User: Which surface of the target, a DUF4176 domain-containing protein from Eubacteriales, does this 63-residue minibinder cover?

Target: MRGMNAMKEEKFLPLGSVIIVKGSVKKLVLIGRGVVAIFKGEQKYFDYVACTYPEGLIGENVLYLNHEDIEEVIQKGFQDEDDFRMQKSLKEHLDGLLKIENES

Starting binder: PLEKTIIELKNHVIVVEVDEDGDIQVSVFAKDNLDVVLLETIFKKGQEEDAEMYVEMFKESFQ

Predicted structure:
Amino acid sequence: MRGMNAMKEEKFLPLGSVIIVKGSVKKLVLIGRGVVAIFKGEQKYFDYVACTYPEGLIGENVLYLNHEDIEEVIQKGFQDEDDFRMQKSLKEHLDGLLKIENES
Amino acid sequence: PLEKTIIELKNHVIVVEVDEDGDIQVSVFAKDNLDVVLLETIFKKGQEEDAEMYVEMFKESFQ
Repeated sequence: MRGMNAMKEEKFLPLGSVIIVKGSVKKLVLIGRGVVAIFKGEQKYFDYVACTYPEGLIGENVLYLNHEDIEEVIQKGFQDEDDFRMQKSLKEHLDGLLKIENES
Repeated sequence: PLEKTIIELKNHVIVVEVDEDGDIQVSVFAKDNLDVVLLETIFKKGQEEDAEMYVEMFKESFQ
């Protein structure tokens, strides 16, 4: 941990957060975090999986995006100690995902 | 090889790529930073209508 703020700072927004990506007017709802998807046979890491608001997840198709491309957080999702614990687990898991990606 | 369609908006580019298996990848980029994808979606062969719906949504959303 890199100090008091770093120890409290979540890398990921809570699930259920409503956001807008840079240059867009469409609201998205975050439904996944720290995922690897396969595009053209190659693994790609994304910070978030989202669906559109207000439609929600209809069918199987989702949007993939990264935190740095979020322009506005309209509403943060629900967050408690379970989310904090999950944030730690996601960080640790991410190191494993990067190792798997390099070996593939 | 891949089919590739480029849809140019005022400040963004939508790239639609179809591979040999028929999978469709739709990506949105800002014109001023083509190295960084803003949004990506993938569709399996047979989901062409869904892919078209997302492309139209992106055209309306990113203008």

Reply: It covers strands and loops bearing the target's aromatic Phe39, Phe46 and Tyr64, aliphatic Val21 and Leu63, and polar Asn61. The binder's fourth strand pairs with a target strand, and its helix packs alongside. All structures and binding changes here are computed, with no confirmation by measurement.

User: Each step edits the parent, the best binder so far. Ser61, in the helix, shares a backbone hydrogen bond with target Val25. Would Ser61Asp be preferred?

Reply: No, the parent is predicted to bind better. Asp61 keeps that bond and adds contacts with target Ser24 and Lys26, so its own contacts don't explain the loss.

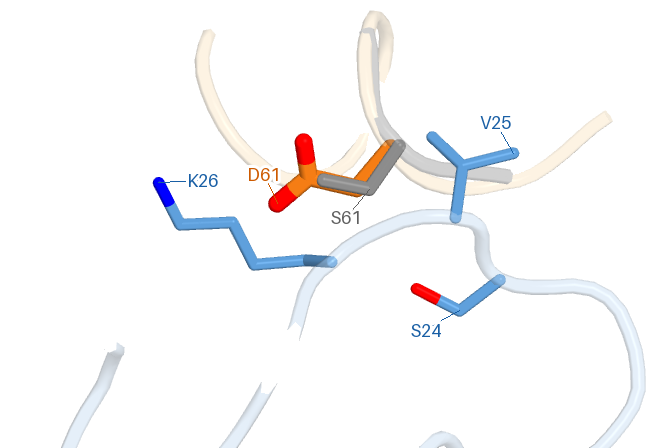
Ser61Asp, with the old side chain gray, the new one orange, and target Ser24, Val25 and Lys26 blue. Throughout, dashed lines are the polar contacts of just the one model drawn; the description keeps to bonds found in a majority of the models.

User: Fourth-strand Glu40 touches target Phe39 and Phe46, salt-bridges Lys44 and pairs with Tyr64's backbone. What would Glu40Met do to binding?

Reply: The prediction is a large gain, making this the parent. The binder shifts, and Met40 lies against target Asn61 and Leu63. An uncharged side chain is probably easier to bury on this largely nonpolar surface.

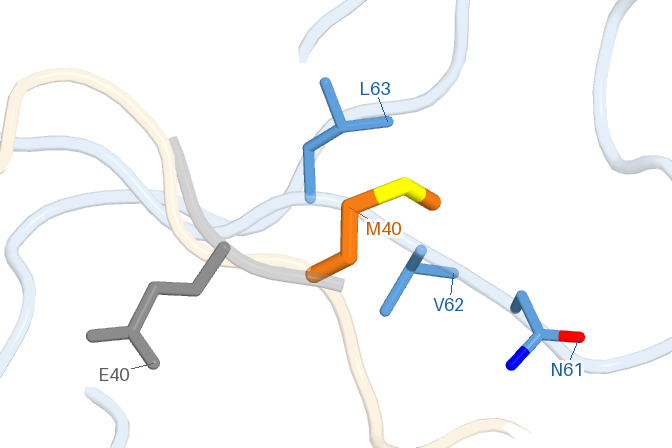
Glu40Met by target Asn61, Val62 and Leu63, with the old binder overlaid on the new pose.

User: Third-strand Gln25 hydrogen-bonds to target Ile38's backbone. Is Gln25Phe worse at binding?

Reply: No, they're predicted to be comparable, so the parent stays. In a shifted pose, Phe25 meets target Phe39, perhaps offsetting the lost bond with aromatic packing.

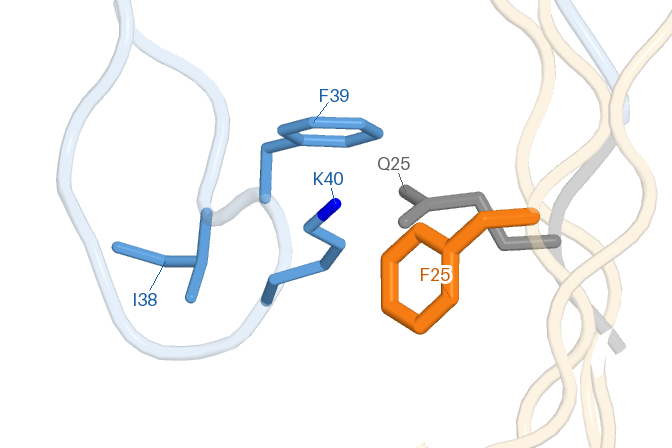
Gln25Phe near target Ile38, Phe39 and Lys40.

User: Fourth-strand Thr41 hydrogen-bonds to target Asn61 and Val62 and touches Tyr64. Would Thr41Ser be preferred?

Reply: No, the parent is predicted to bind far better, and the variant cannot be placed reliably. Serine keeps the hydroxyl but lacks the methyl branch, which may support both packing and strand shape.

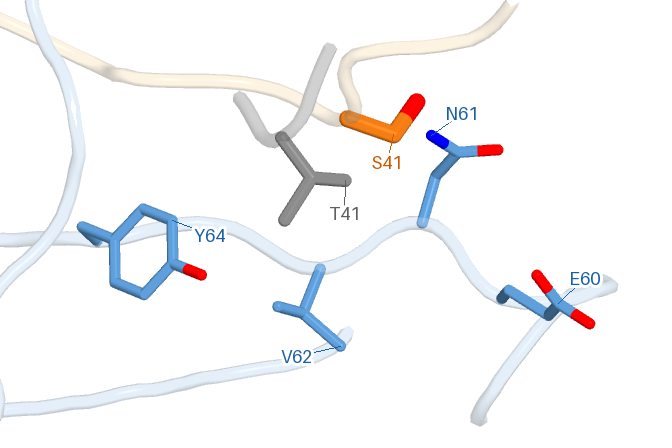
Thr41Ser overlaid on the parent's pose, by target Asn61, Val62 and Tyr64.

User: Phe62, just past the helix, rests on target Val21 and Ser24. What do you expect from Phe62Ile?

Reply: Much weaker predicted binding, with no dependable pose. The shorter, branched isoleucine probably cannot cover this target loop as a flat ring does.

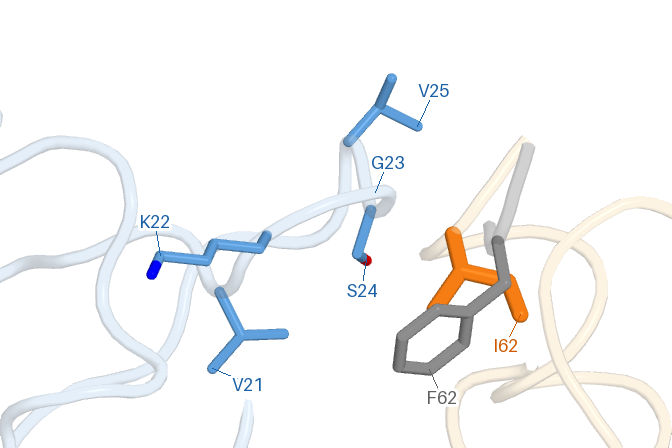
Phe62Ile overlaid on the parent's pose, by target Val21 through Val25.

User: Loop residue Val37 contacts target Val21 and Asp69. Is Val37Glu worse?

Reply: Yes, far worse as modelled, and its placement is uncertain. A carboxylate would plausibly suit neither the greasy valine nor the acidic aspartate.

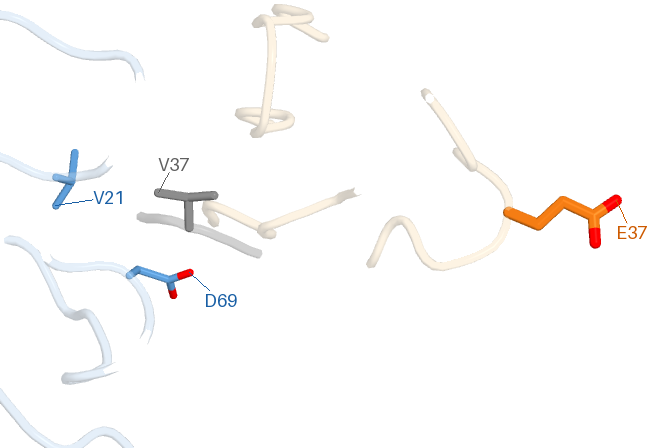
Val37Glu overlaid on the parent's pose, by target Val21 and Asp69.

User: In this parent, fourth-strand Leu39 pairs with target Tyr64 and nestles among target Phe39, Phe46 and Tyr64. Would Leu39Trp be favored?

Reply: No, the parent's computed binding is far better. No trustworthy pose emerges, possibly because tryptophan is too bulky to fit among those rings.

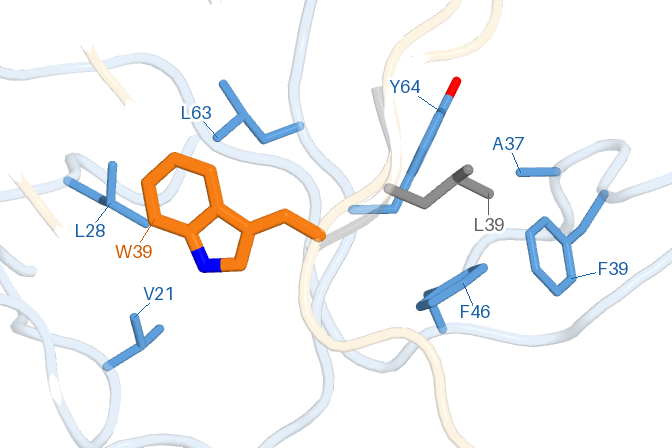
Leu39Trp overlaid on the parent's pose, among target Phe39, Phe46 and Tyr64.

User: What would the smaller ring of Leu39Phe do among the same neighbors?

Reply: It is expected to weaken binding sharply, again without a reliable pose. Both aromatic edits suggest that this site selects for leucine's size and shape as well as its hydrophobicity.

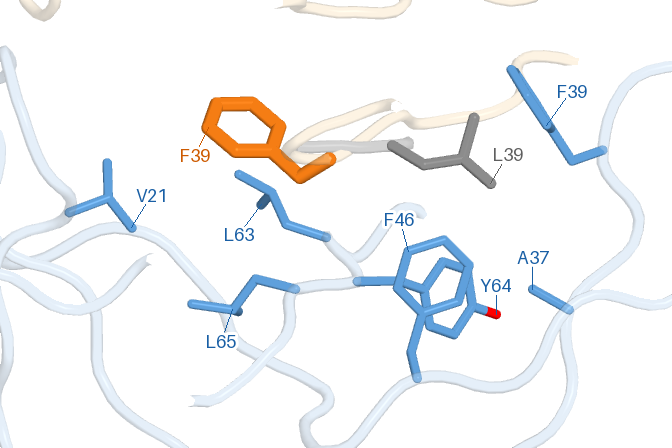
Leu39Phe overlaid on the parent's pose, among target Phe39, Phe46 and Tyr64.

User: Phe43, on the same strand, leans on target Asn61. Does Phe43Met bind worse?

Reply: Yes, much worse in the prediction, which leaves the pose unresolved. Flexible methionine may lack the rigid face that supports the asparagine.

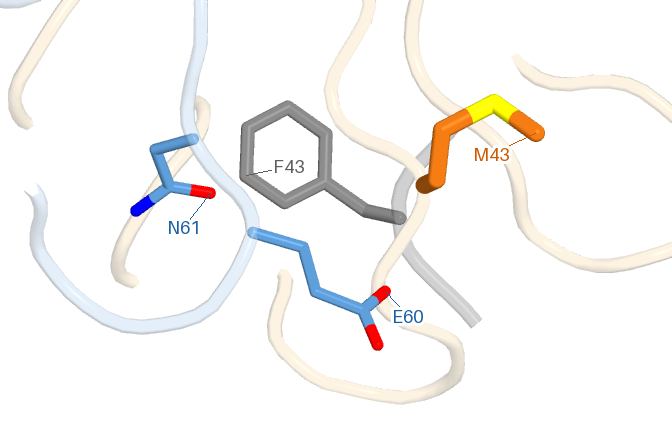
Phe43Met near target Glu60 and Asn61.

User: Binder Ser61 now makes backbone hydrogen bonds with target Ser24 and Val25 and touches Lys26. Would Ser61Ala be preferred?

Reply: Yes, it is predicted to bind better and becomes the parent. Ala61 keeps only the Val25 bond, while a shift brings binder Glu17 and Asp19 onto target Phe39. Alanine favors a helix more than serine or aspartate does, which could account for both edits here.

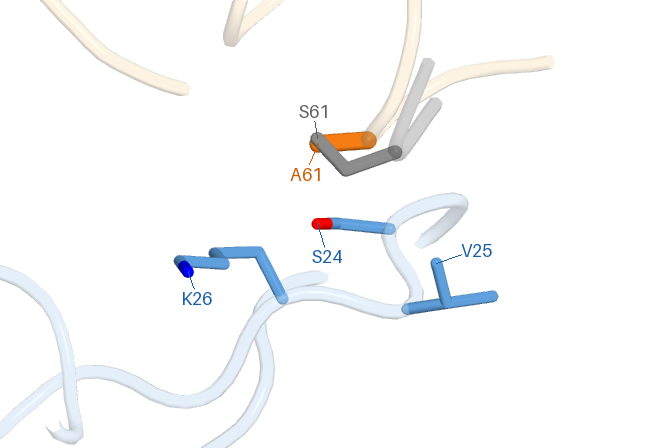
Ser61Ala beside target Ser24, Val25 and Lys26.

User: Fourth-strand Ile42 touches target Phe39 and has a backbone hydrogen bond to Asn61. What should Ile42Leu do?

Reply: Greatly weaken predicted binding. The binder moves, leaving Leu42 against target Asn61 without that bond or the Phe39 contact. This particular pose may depend on isoleucine's shape.

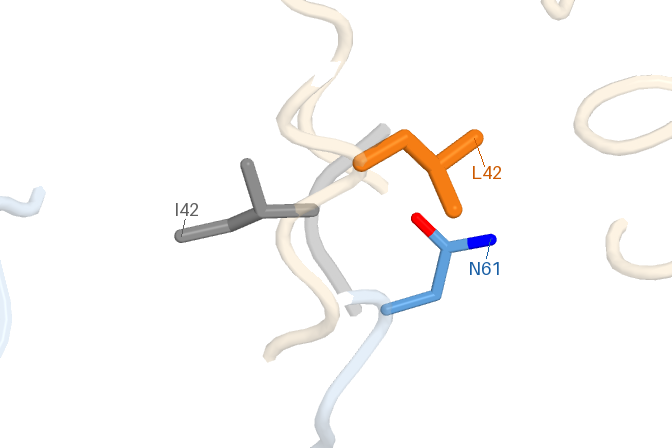
Ile42Leu by target Asn61, with the old binder overlaid on the new pose.

User: Asp50, in the helix, only grazes target Asn61. Is Asp50Glu worse?

Reply: Yes, it is computed to be far worse. Glu50 hydrogen-bonds to that asparagine, but the pose shifts and binder Glu17 and Asp19 leave target Phe39. The added bond may come at the expense of the overall fit.

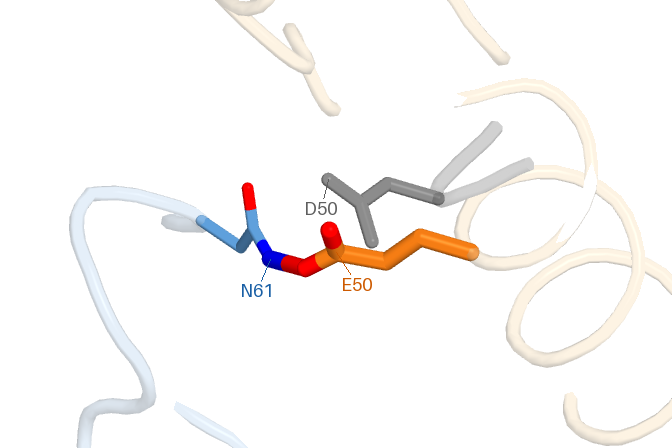
Asp50Glu beside target Asn61.

User: Binder Leu38 contacts target Asp69, and binder Thr41 now just brushes target Asn61, Val62 and Leu63. Would Leu38Lys with Thr41Ser be preferred?

Reply: No, the parent is predicted to bind far better, and the variant has no clear placement. Thr41Ser hurts an earlier parent by itself and may contribute, but the lysine's effect cannot be separated.

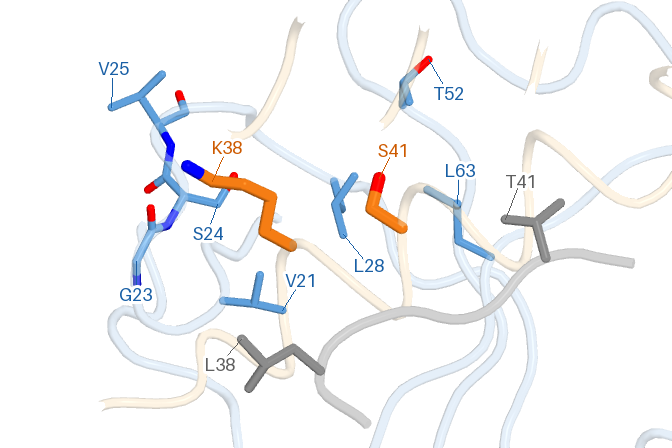
Leu38Lys and Thr41Ser overlaid on the parent's pose, with target Val21, Thr52 and Leu63.

User: Loop residue Gln47 hydrogen-bonds to target Asn61. What, if anything, would Gln47Glu do?

Reply: Probably nothing to predicted binding, so the parent stays. Glu47 keeps the bond, presumably because either side chain can accept it.

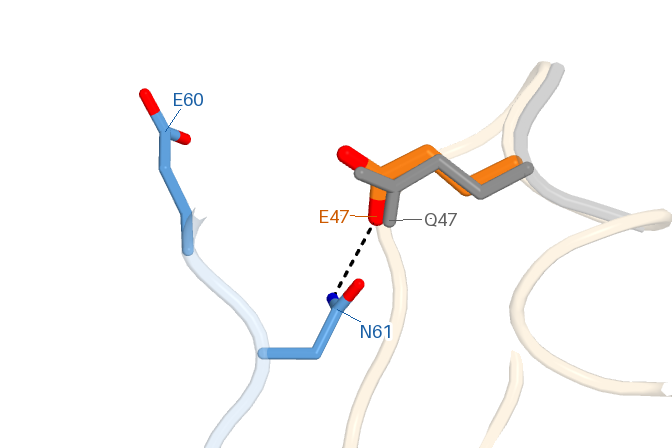
Gln47Glu near target Glu60 and Asn61.

User: Second-strand Glu17 lies against target Phe39. Is Glu17Ser worse?

Reply: Yes, by a large predicted margin. Ser17 makes no lasting target contact, and binder Asp19 and Asp23 also leave that ring as the pose shifts. Serine is probably too short to reach it.

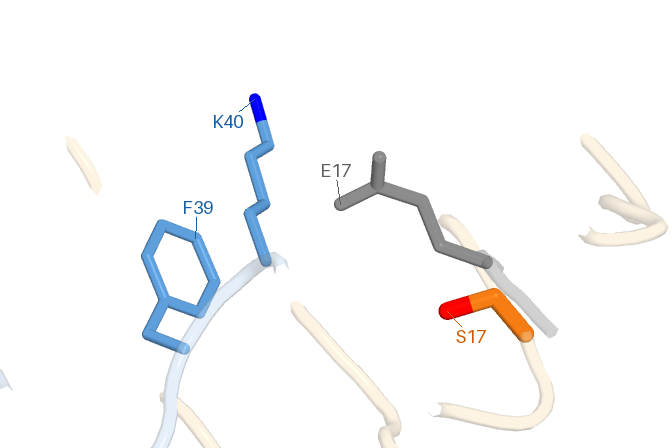
Glu17Ser near target Phe39 and Lys40.

User: Loop residue Val36 skims target Asp69, while binder Met40 now touches target Phe46 and Tyr64 and pairs with the latter's backbone. Would Val36Asn with Met40His be favored?

Reply: Yes, the pair is predicted to bind better and is carried forward. Asn36 hydrogen-bonds to target Asp69. His40 keeps methionine's contacts, adding target Phe39 and a hydrogen bond to Ile38's backbone. A polar ring seems suited to an aromatic patch with exposed backbone, but neither edit can be credited alone.

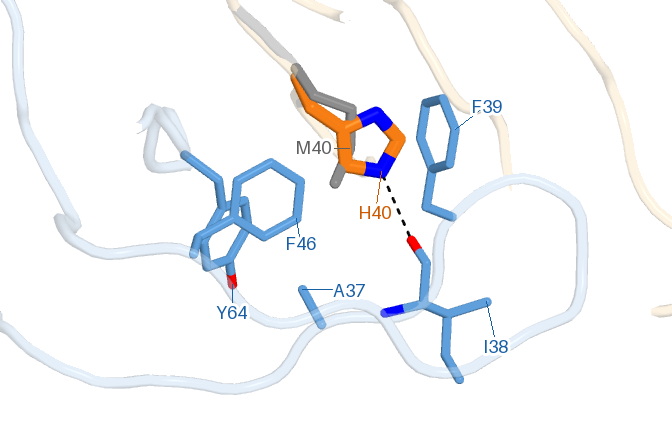
Met40His among target Ile38, Phe39, Phe46 and Tyr64.

User: Binder Phe62 now covers target Val21, Gly23 and Ser24. What would Phe62Arg do?

Reply: Severely weaken modelled binding, leaving no credible pose. Together with the isoleucine result, this suggests the target loop favors a broad, uncharged ring.

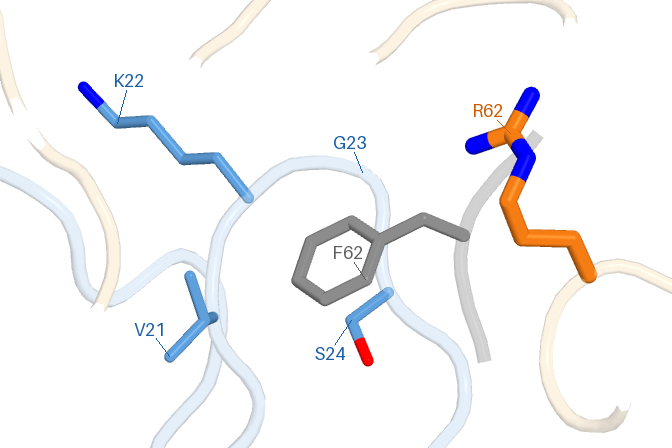
Phe62Arg overlaid on the parent's pose, by target Val21 through Ser24.

User: Binder Ile42 now touches target Ile38 and retains its backbone bond to Asn61. Is Ile42Leu worse on this parent?

Reply: No, the predictions are comparable, and isoleucine stays. Leu42 keeps the bond and rests on target Tyr64. The same edit loses that bond in the earlier parent, so tolerance may depend on the surrounding pose preserving it.

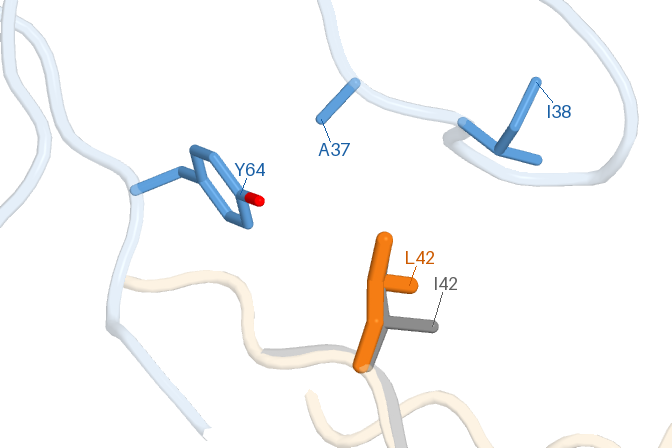
Ile42Leu near target Ala37, Ile38 and Tyr64.

User: Binder Asn36 hydrogen-bonds to target Asp69. Would Asn36Asp be preferred?

Reply: No, neither is predicted to bind better, so the parent stays. Asp36 loses the bond and sits near the like charges of target Glu68 and Asp69. The contacts don't explain this tolerance, though it hints that the bond matters little.

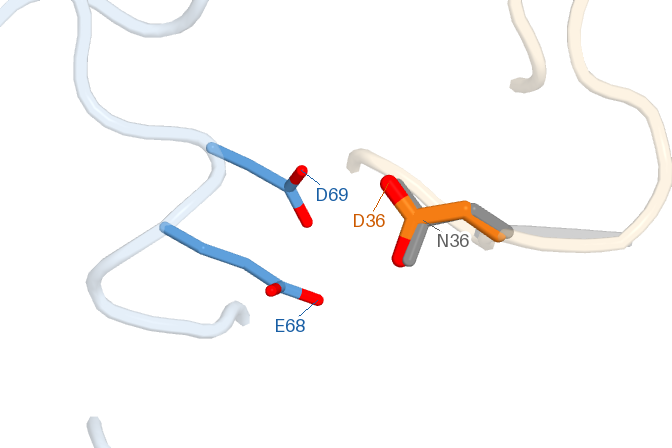
Asn36Asp beside target Glu68 and Asp69.

User: Which design is best overall?

Reply: The one carrying Val36Asn, Glu40His (by way of methionine) and Ser61Ala. It has a confidently modelled interface and is predicted to bind far better than the start.

Final binder: PLEKTIIELKNHVIVVEVDEDGDIQVSVFAKDNLDNVLLHTIFKKGQEEDAEMYVEMFKEAFQ

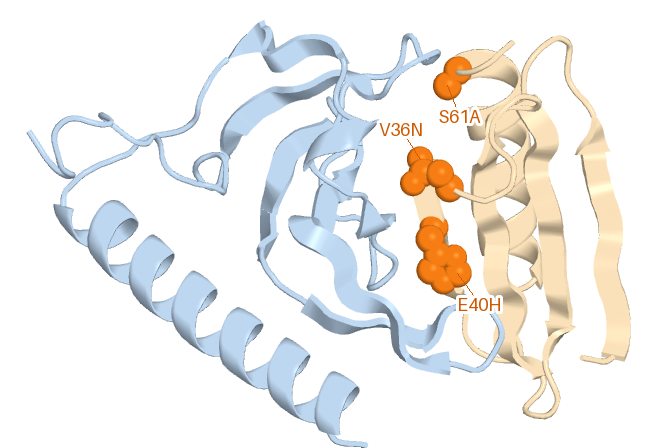
The final complex, with the target pale blue, the binder pale orange and side chains that differ from the start as orange spheres.

User: What does this target want from a binder?

Reply: The predictions favor a closely fitted fourth strand paired with target Tyr64. At binder position 40, by the target's aromatic patch, they prefer methionine to glutamate, and histidine together with Asn36 better still. Along that strand they favor leucine over aromatic rings at 39, branched threonine at 41 and phenylalanine at 43. Isoleucine is the safer choice at 42.

At the target's Val21 to Val25 stretch, they favor a small, helix-forming alanine at binder position 61 and phenylalanine at 62. Binder Tyr54 and Phe58 cover target Leu63, though no edit tests them, and binder positions 25, 36 and 47 each tolerate an alternative.

The predictions argue against acidic side chains at binder positions 37, 40 and 61, lengthening Asp50, and shortening Glu17 where it reaches target Phe39. An extra hydrogen bond is no guarantee of a gain, and because the binder can shift, each edit needs judging on the parent that carries it.